Side-chain preferences of a nanobody designed against an archaeal cyclophilin-like domain

An arginine flanked by glutamates was the most distinctive residue of the site examined here, on the cyclophilin TM1367-like domain-containing protein of a Thermoprotei archaeon. It lay on a strand, within a surface formed mainly by strands and by a loop at the end of the chain. A nanobody (VHH) directed at this surface was varied by a script, and each design was compared with the best obtained up to that point, called the baseline. The structures and binding outcomes described here were all predicted by computation, and none was measured.

The target sequence was: MVESFISIAFYHKDEEIARGYLRRSIAPLTITKIIDNMPIQGRIFFLGNIAYVILDKTFPPENSVRELKEGDIFYWPLGKGFGIALKTHIFRYKVNLLGKITEGLERIAQLKKGSLITIVKTERLSENS

The starting nanobody sequence was: QVQLQESGGGLVQAGGSLRLSCAASGSSIIKYDAGWYRQAPGKQRELVAAITSFGSTTYANSVKGRFTISRDNAANTVYLQMNSLKPEDTAVYYCNVQRTIRTGLTDSYWGQGTQVTVSS

Residues were numbered sequentially along each chain, without an antibody numbering scheme. In the starting model, K31 and D33 in the binder's CDR1 formed salt bridges with target E15 and R19, respectively. In CDR2, T52 and S56 hydrogen-bonded to target E103, while F54 lay against target E16, I17, A18, R19, E103 and R107. CDR3 met the region around target Y11 and D14, and the binder's framework residues Y37 and L47 rested on the target's terminal loop.

The first design combined I to R at position 30 in CDR1 with I to L at position 101 and R to P at position 102 in CDR3, and it was predicted to bind better. Whereas I30 had made no lasting contact, R30 formed a salt bridge with target E15. L101 only grazed target Y11 and V120, as the isoleucine had. P102 stayed against target Y11 and D14 but gave up the arginine's salt bridge to D14 and its contact with target T118. A positive charge beside E15 was a plausible source of the gain, although the substitutions were not tested separately. All three entered the baseline.

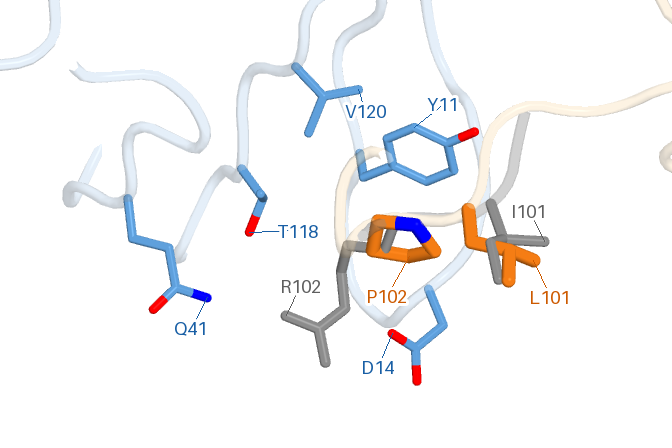
R to P at position 102 and I to L at position 101, with old side chains in gray, new ones in orange, and target Y11, D14, Q41, T118 and V120 in blue. Here and below, any dashes link polar atoms that lie close in one sampled model; the text counts only contacts that most of the models share.

The substitution of T to N at position 58, in CDR2, left predicted binding about the same. Neither side chain engaged the target steadily, so exchanging one small polar residue for another probably mattered little to the interface. The baseline kept T58.

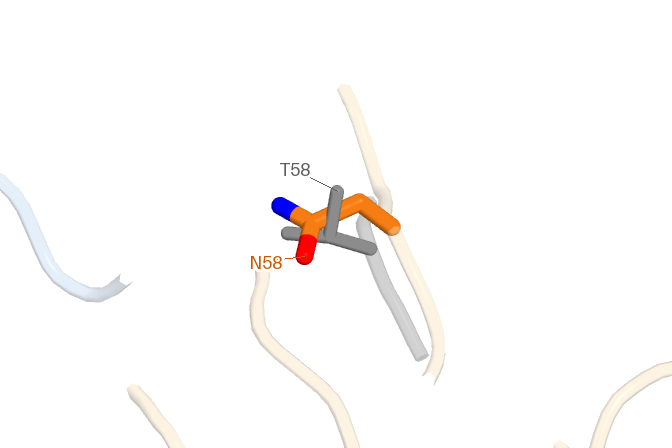
T to N at position 58, with no target residue near enough to be drawn.

A design carrying S to V at position 56 in CDR2 and R to Y at position 99 in CDR3 was predicted to bind far worse. Valine still touched target E103, but it had no hydroxyl with which to keep the serine's hydrogen bond. Y99 hydrogen-bonded to the backbone of target D14, where R99 had only brushed target Y11 and D14, yet it removed a positive charge from an acidic neighborhood. Binder K31 also lost its salt bridge with target E15, and binder Q98 its hydrogen bond to the backbone of target E123. Either substitution could have been responsible, and neither was kept.

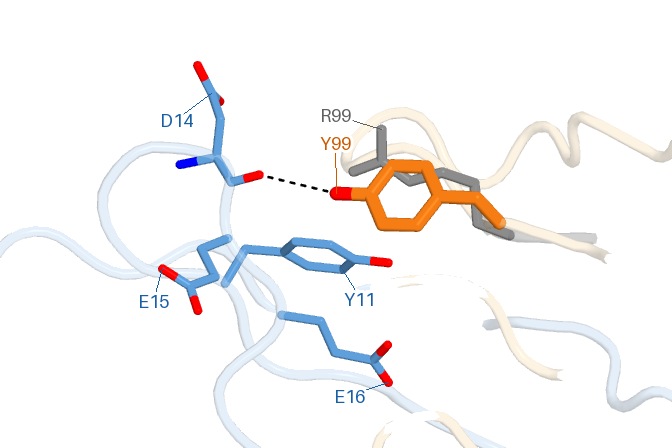
R to Y at position 99, beside target Y11, D14, E15 and E16.

With T to D at position 52, in CDR2, the nanobody was predicted to bind worse. The threonine had hydrogen-bonded to target E103. Aspartate formed a salt bridge with target R19 instead, but this placed its negative charge close to that of E103. The repulsion and the lost hydrogen bond apparently outweighed the new ion pair, illustrating the difficulty of placing a charge between neighbors of opposite sign. The baseline was unchanged.

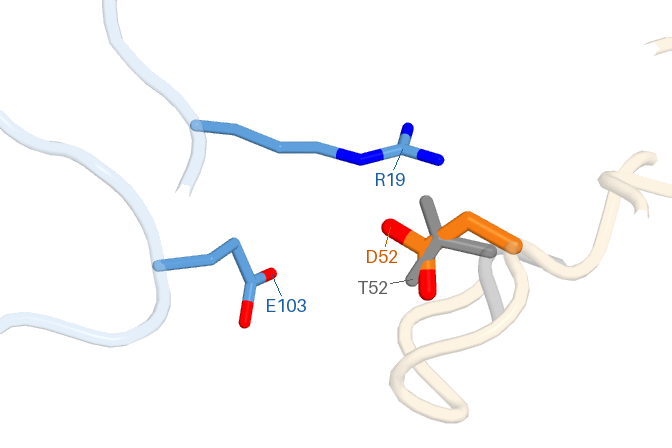
T to D at position 52, with target R19 and E103.

The neighboring substitution, S to V at position 53, gave a design that was predicted to bind better. Both residues made only glancing contact with target E16 and R19, so direct contacts did not explain the result. Elsewhere, binder K31 gained a salt bridge with target D14 and binder T52 settled against target R19, although binder D33 came near the like-charged target E16. The branched valine may have altered how the loops sat on the target. V53 was carried forward.

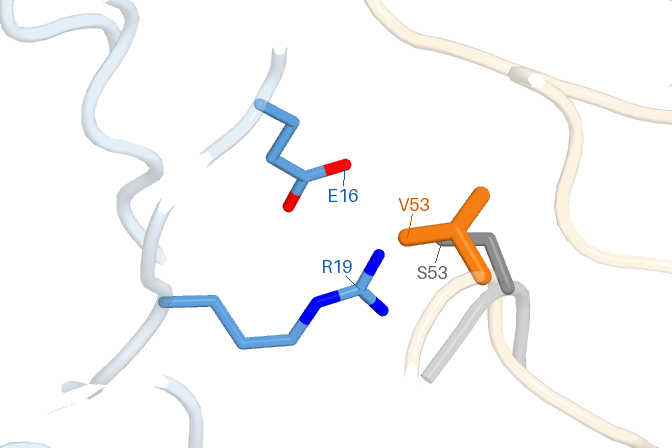
S to V at position 53, with target E16 and R19.

Changing T to P at position 100, in CDR3, made no appreciable difference to predicted binding. Proline preserved the backbone hydrogen bond to target Y11 and the contact with target T122, and it also reached target R124. New contacts appeared at binder T52, F54 and R99, while binder Q98 lost its hydrogen bond to the backbone of target E123. These changes may have offset one another, and a bond made through the backbone need not depend on the side chain. T100 was retained.

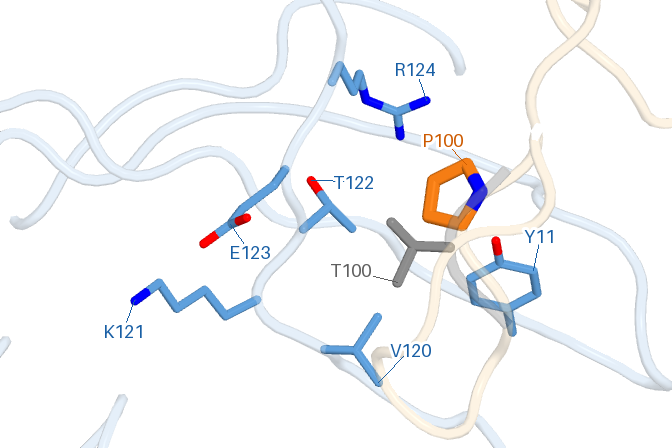
T to P at position 100, with target Y11 and the stretch from V120 to R124.

The next design paired V to S at position 53 with D to L at position 107, in CDR3, and was predicted to bind worse. S53 again barely met target E16 and R19, and the changes that had accompanied valine were undone, including the salt bridge from binder K31 to target D14 and the contact of binder T52 with target R19. Binder position 107 had no stable contact with either side chain. The result agreed with the earlier benefit of valine alone, though a cost from leucine could not be excluded. Both substitutions were discarded.

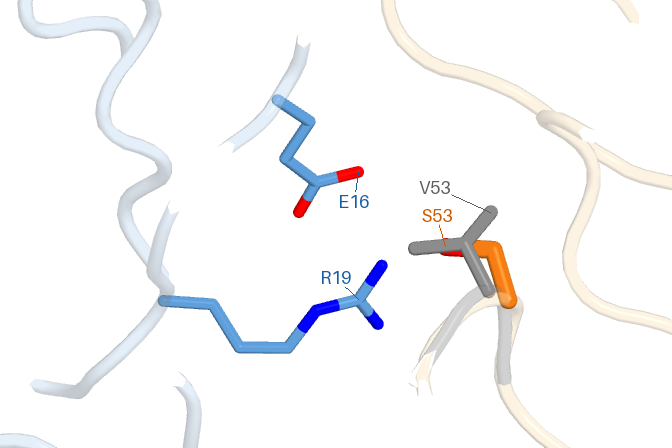
V to S at position 53, near target E16 and R19.

When T to S at position 52 was combined with D to Y at position 107, the design was predicted to bind better. Serine kept the hydrogen bond to target E103 but, lacking the threonine's methyl group, no longer leaned on target R19. Binder Y107, like the aspartate before it, found no steady partner. The contacts thus offered no clear explanation. A smaller hydroxyl side chain might have fitted more easily, or removing a negative charge might have suited a largely acidic site. Both substitutions joined the baseline.

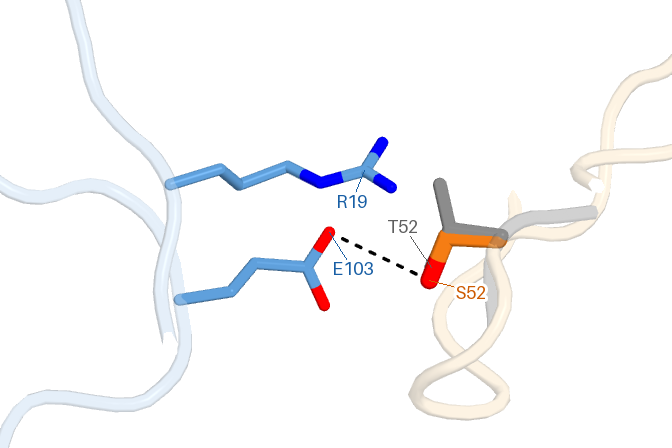
T to S at position 52, with target R19 and E103.

Substituting D to R at position 33 and R to Q at position 99 produced a design predicted to bind far worse. D33 had paired with target R19 and rested on target L125, whereas R33 held no contact, plausibly because R19 repelled it. R99, which formed a salt bridge with target D14 in this baseline, gave way to a glutamine that hydrogen-bonded to the backbone of that residue. The nanobody shifted on the target, losing the framework contacts of Y37 with target S129 and L47 with target S126, as well as the bond from S52 to target E103. The design was set aside.

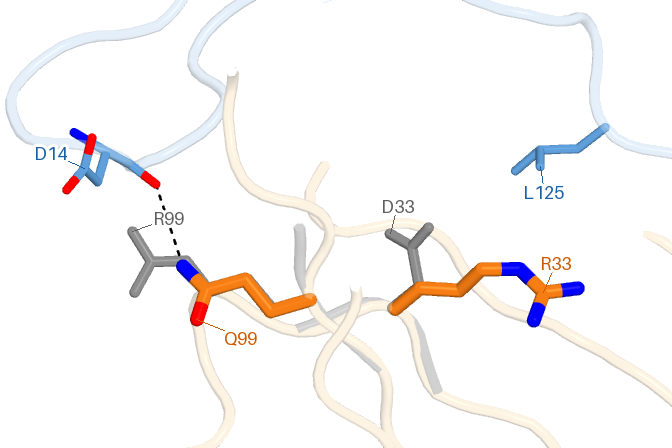
D to R at position 33 and R to Q at position 99, with target D14 and L125 and the old binder laid onto the new pose.

The combination of S to I at position 56 and R to L at position 99 was predicted to bind far worse. Isoleucine offered target E103 a nonpolar surface in place of a hydrogen bond, and leucine lost the salt bridge to target D14 without finding another partner. Binder Q98 gained contacts with target R124 and L125, but binder D33 and Y37 parted from target L125 and S129, respectively. Each substitution deprived a carboxylate of a polar partner, which probably explained the decline. Neither was adopted.

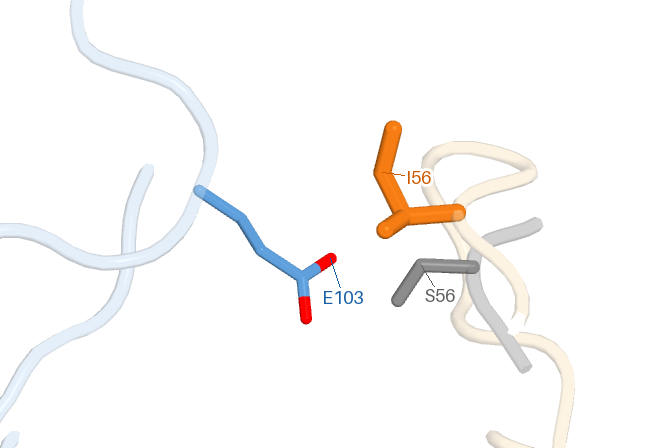
S to I at position 56, beside target E103.

For D to S at position 33 together with S to Y at position 52, predicted binding was far worse. S33 reduced the salt bridge with target R19 to a hydrogen bond and no longer touched target L125. Y52 lay against R19 and L125 but gave up the hydrogen bond to target E103. Although the CDR2 backbone formed new bonds to E103, binder F54 lost contact with target A18 and R19, suggesting that the bulky tyrosine had displaced the loop. The baseline stood.

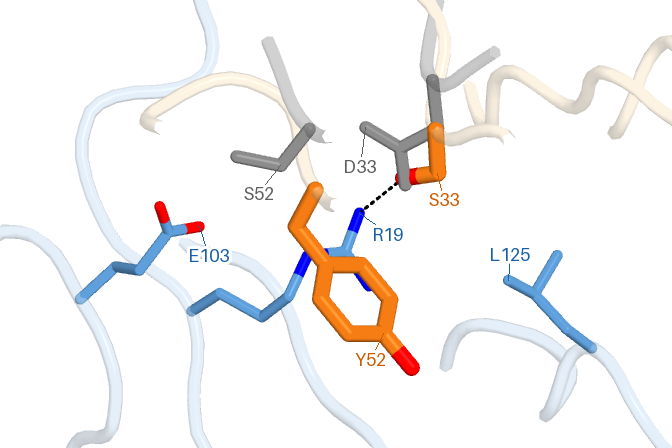
D to S at position 33 and S to Y at position 52, with target R19, E103 and L125.

Another design joined S to R at position 52 with F to Y at position 54, and it was predicted to bind far worse. R52 exchanged the hydrogen bond to target E103 for a position against the like-charged target R19. Y54 bonded to the backbone of target E16 and still touched target E16, I17 and R107, but lost A18, R19 and E103. Framework contacts with the terminal loop were also lost. Both charge repulsion and a displaced ring were plausible causes, and neither substitution was retained.

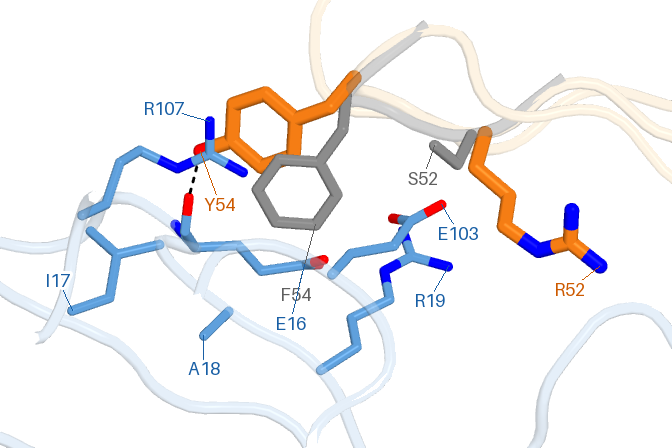
F to Y at position 54 and S to R at position 52, with target E16 to R19, E103 and R107.

With K to N at position 31 and F to Y at position 54, the nanobody was predicted to bind far worse. The shorter, neutral asparagine lost the lysine's salt bridges to target D14 and E15, and binder R30 also let go of E15. Y54 hydrogen-bonded to target E16 and touched target R19 and E103, but no longer covered I17, A18 or R107. Binder D33 and Y37 lost contacts with the terminal loop as well. The new hydrogen bonds apparently could not repay these losses, and the baseline remained in place.

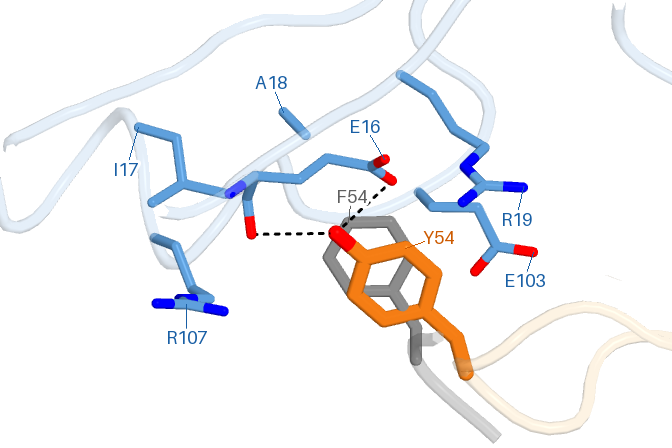
F to Y at position 54, among target E16, I17, A18, R19, E103 and R107.

Pairing D to G at position 33 with F to Y at position 54 gave a design predicted to bind far worse. No reliable arrangement of the complex emerged, so new contacts could not be assigned. Glycine removed the carboxylate that had paired with target R19, while tyrosine added a hydroxyl to a closely packed ring. Tyrosine had been introduced here only alongside other substitutions, which left its own cost uncertain. This design was dropped.

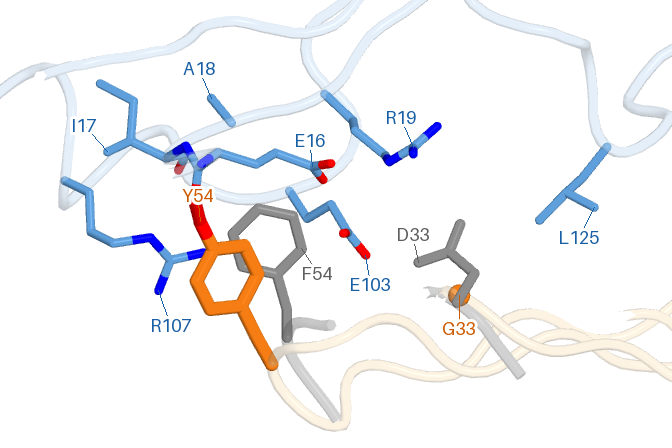
F to Y at position 54 and D to G at position 33, with target E16 to R19, E103, R107 and L125.

A design with F to R at position 54, L to P at position 101 and P to V at position 102 was predicted to bind far worse. R54 lost the broad packing of the phenylalanine and brought a positive charge near R107 on a target helix. The CDR3 changes looked milder, since P101 still grazed target Y11 and V120, and V102 kept contact with target Y11 while adding T118. Position 54 was therefore the likeliest cause, though it was not isolated. None of the three was kept.

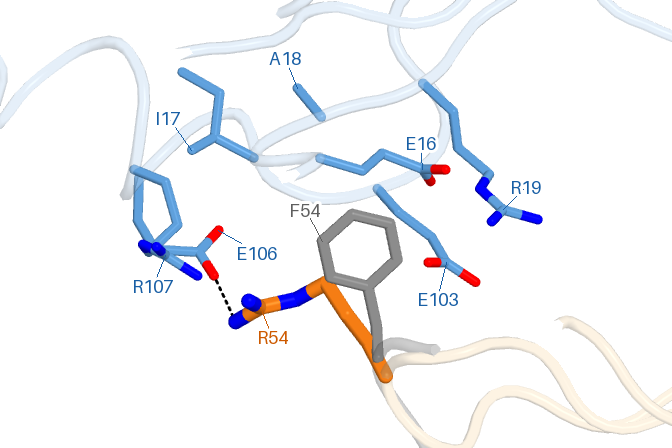
F to R at position 54, with target E16 to R19, E103, E106 and R107.

On its own, R to D at position 99 made predicted binding far worse. The salt bridge with target D14 disappeared, and the aspartate made no steady contact. Binder P102 came to touch D14, but binder D33 lost its contact with target L125 and binder Q98 its bond to the backbone of target E123. Together with the tyrosine, glutamine and leucine designs, this suggested that the acidic patch favored a positive charge at position 99. R99 stayed.

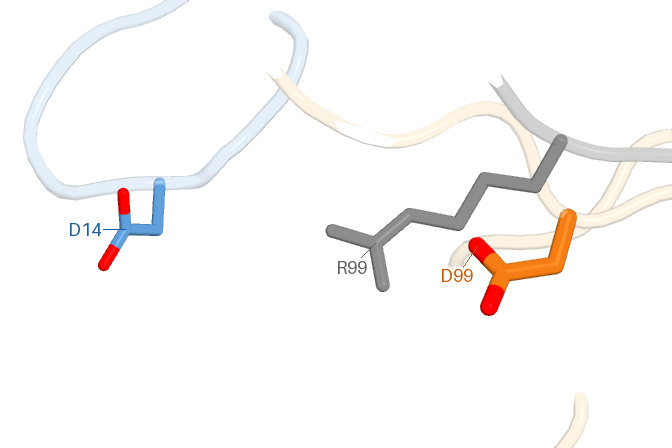
R to D at position 99, with target D14.

The single substitution of F to I at position 54 yielded a design predicted to bind far worse. Isoleucine kept contact with target I17, A18 and E103 but did not reach E16, R19 or R107, and added packing by binder V53, S56 and P102 did not compensate. Hydrophobicity alone therefore seemed insufficient, and the flat aromatic ring probably spanned this surface in a way that a smaller, branched side chain could not. F54 was retained.

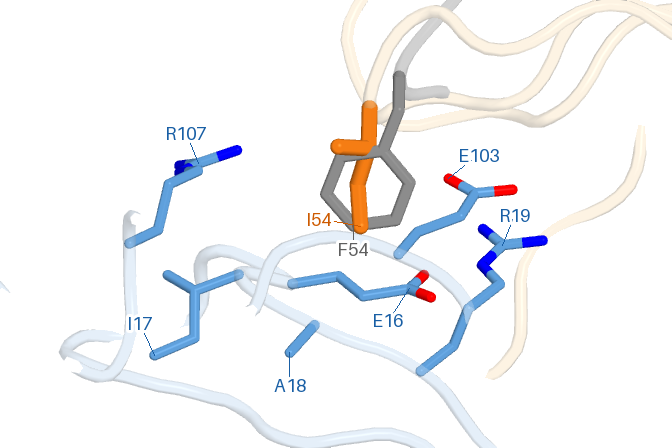
F to I at position 54, with target E16 to R19, E103 and R107.

The best design overall was thus the baseline carrying I to R at position 30, T to S at position 52, S to V at position 53, I to L at position 101, R to P at position 102 and D to Y at position 107. It was predicted to bind far better than the starting nanobody, and its interface was modelled with confidence.

Its sequence was: QVQLQESGGGLVQAGGSLRLSCAASGSSIRKYDAGWYRQAPGKQRELVAAISVFGSTTYANSVKGRFTISRDNAANTVYLQMNSLKPEDTAVYYCNVQRTLPTGLTYSYWGQGTQVTVSS

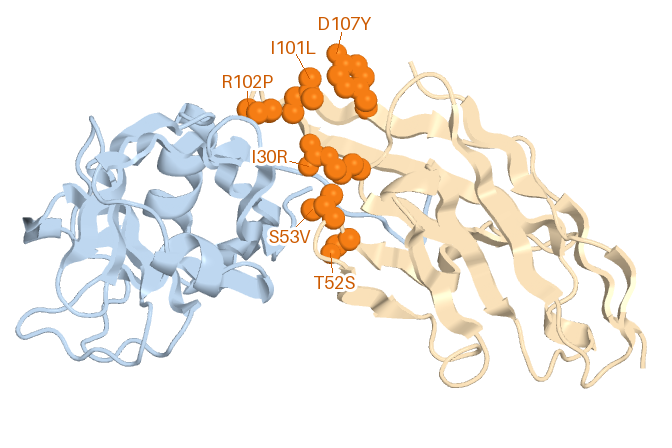
The whole final complex, with the target in pale blue, the binder in pale orange, and side chains that differ from the start as orange spheres.

Taken together, the predictions favored a binder that matched the target's charges locally. Positive side chains at binder positions 30, 31 and 99 faced target D14 and E15, while aspartate at position 33 paired with target R19. Small hydroxyl-bearing residues at positions 52 and 56 supplied hydrogen bonds to target E103, and phenylalanine at position 54 covered the surface from the E16 to R19 strand across to E103 and R107. Valine was preferred to serine at position 53, apparently for indirect reasons. Around this core, binder T100 and P102 met target Y11, and binder Y37, L47, A50, Q98 and W110 held the terminal loop.

The predictions disfavored like charges placed together, whether an acid near target D14 or E103 or an arginine near target R19 or R107. They also disfavored designs that removed the charge at binder position 31, 33 or 99, put a bulky residue at position 52 or a nonpolar one at position 56, or replaced F54. The evidence was most direct for aspartate at positions 52 and 99 and isoleucine at position 54, each of which was tested alone, while the other cautions rested on combined substitutions.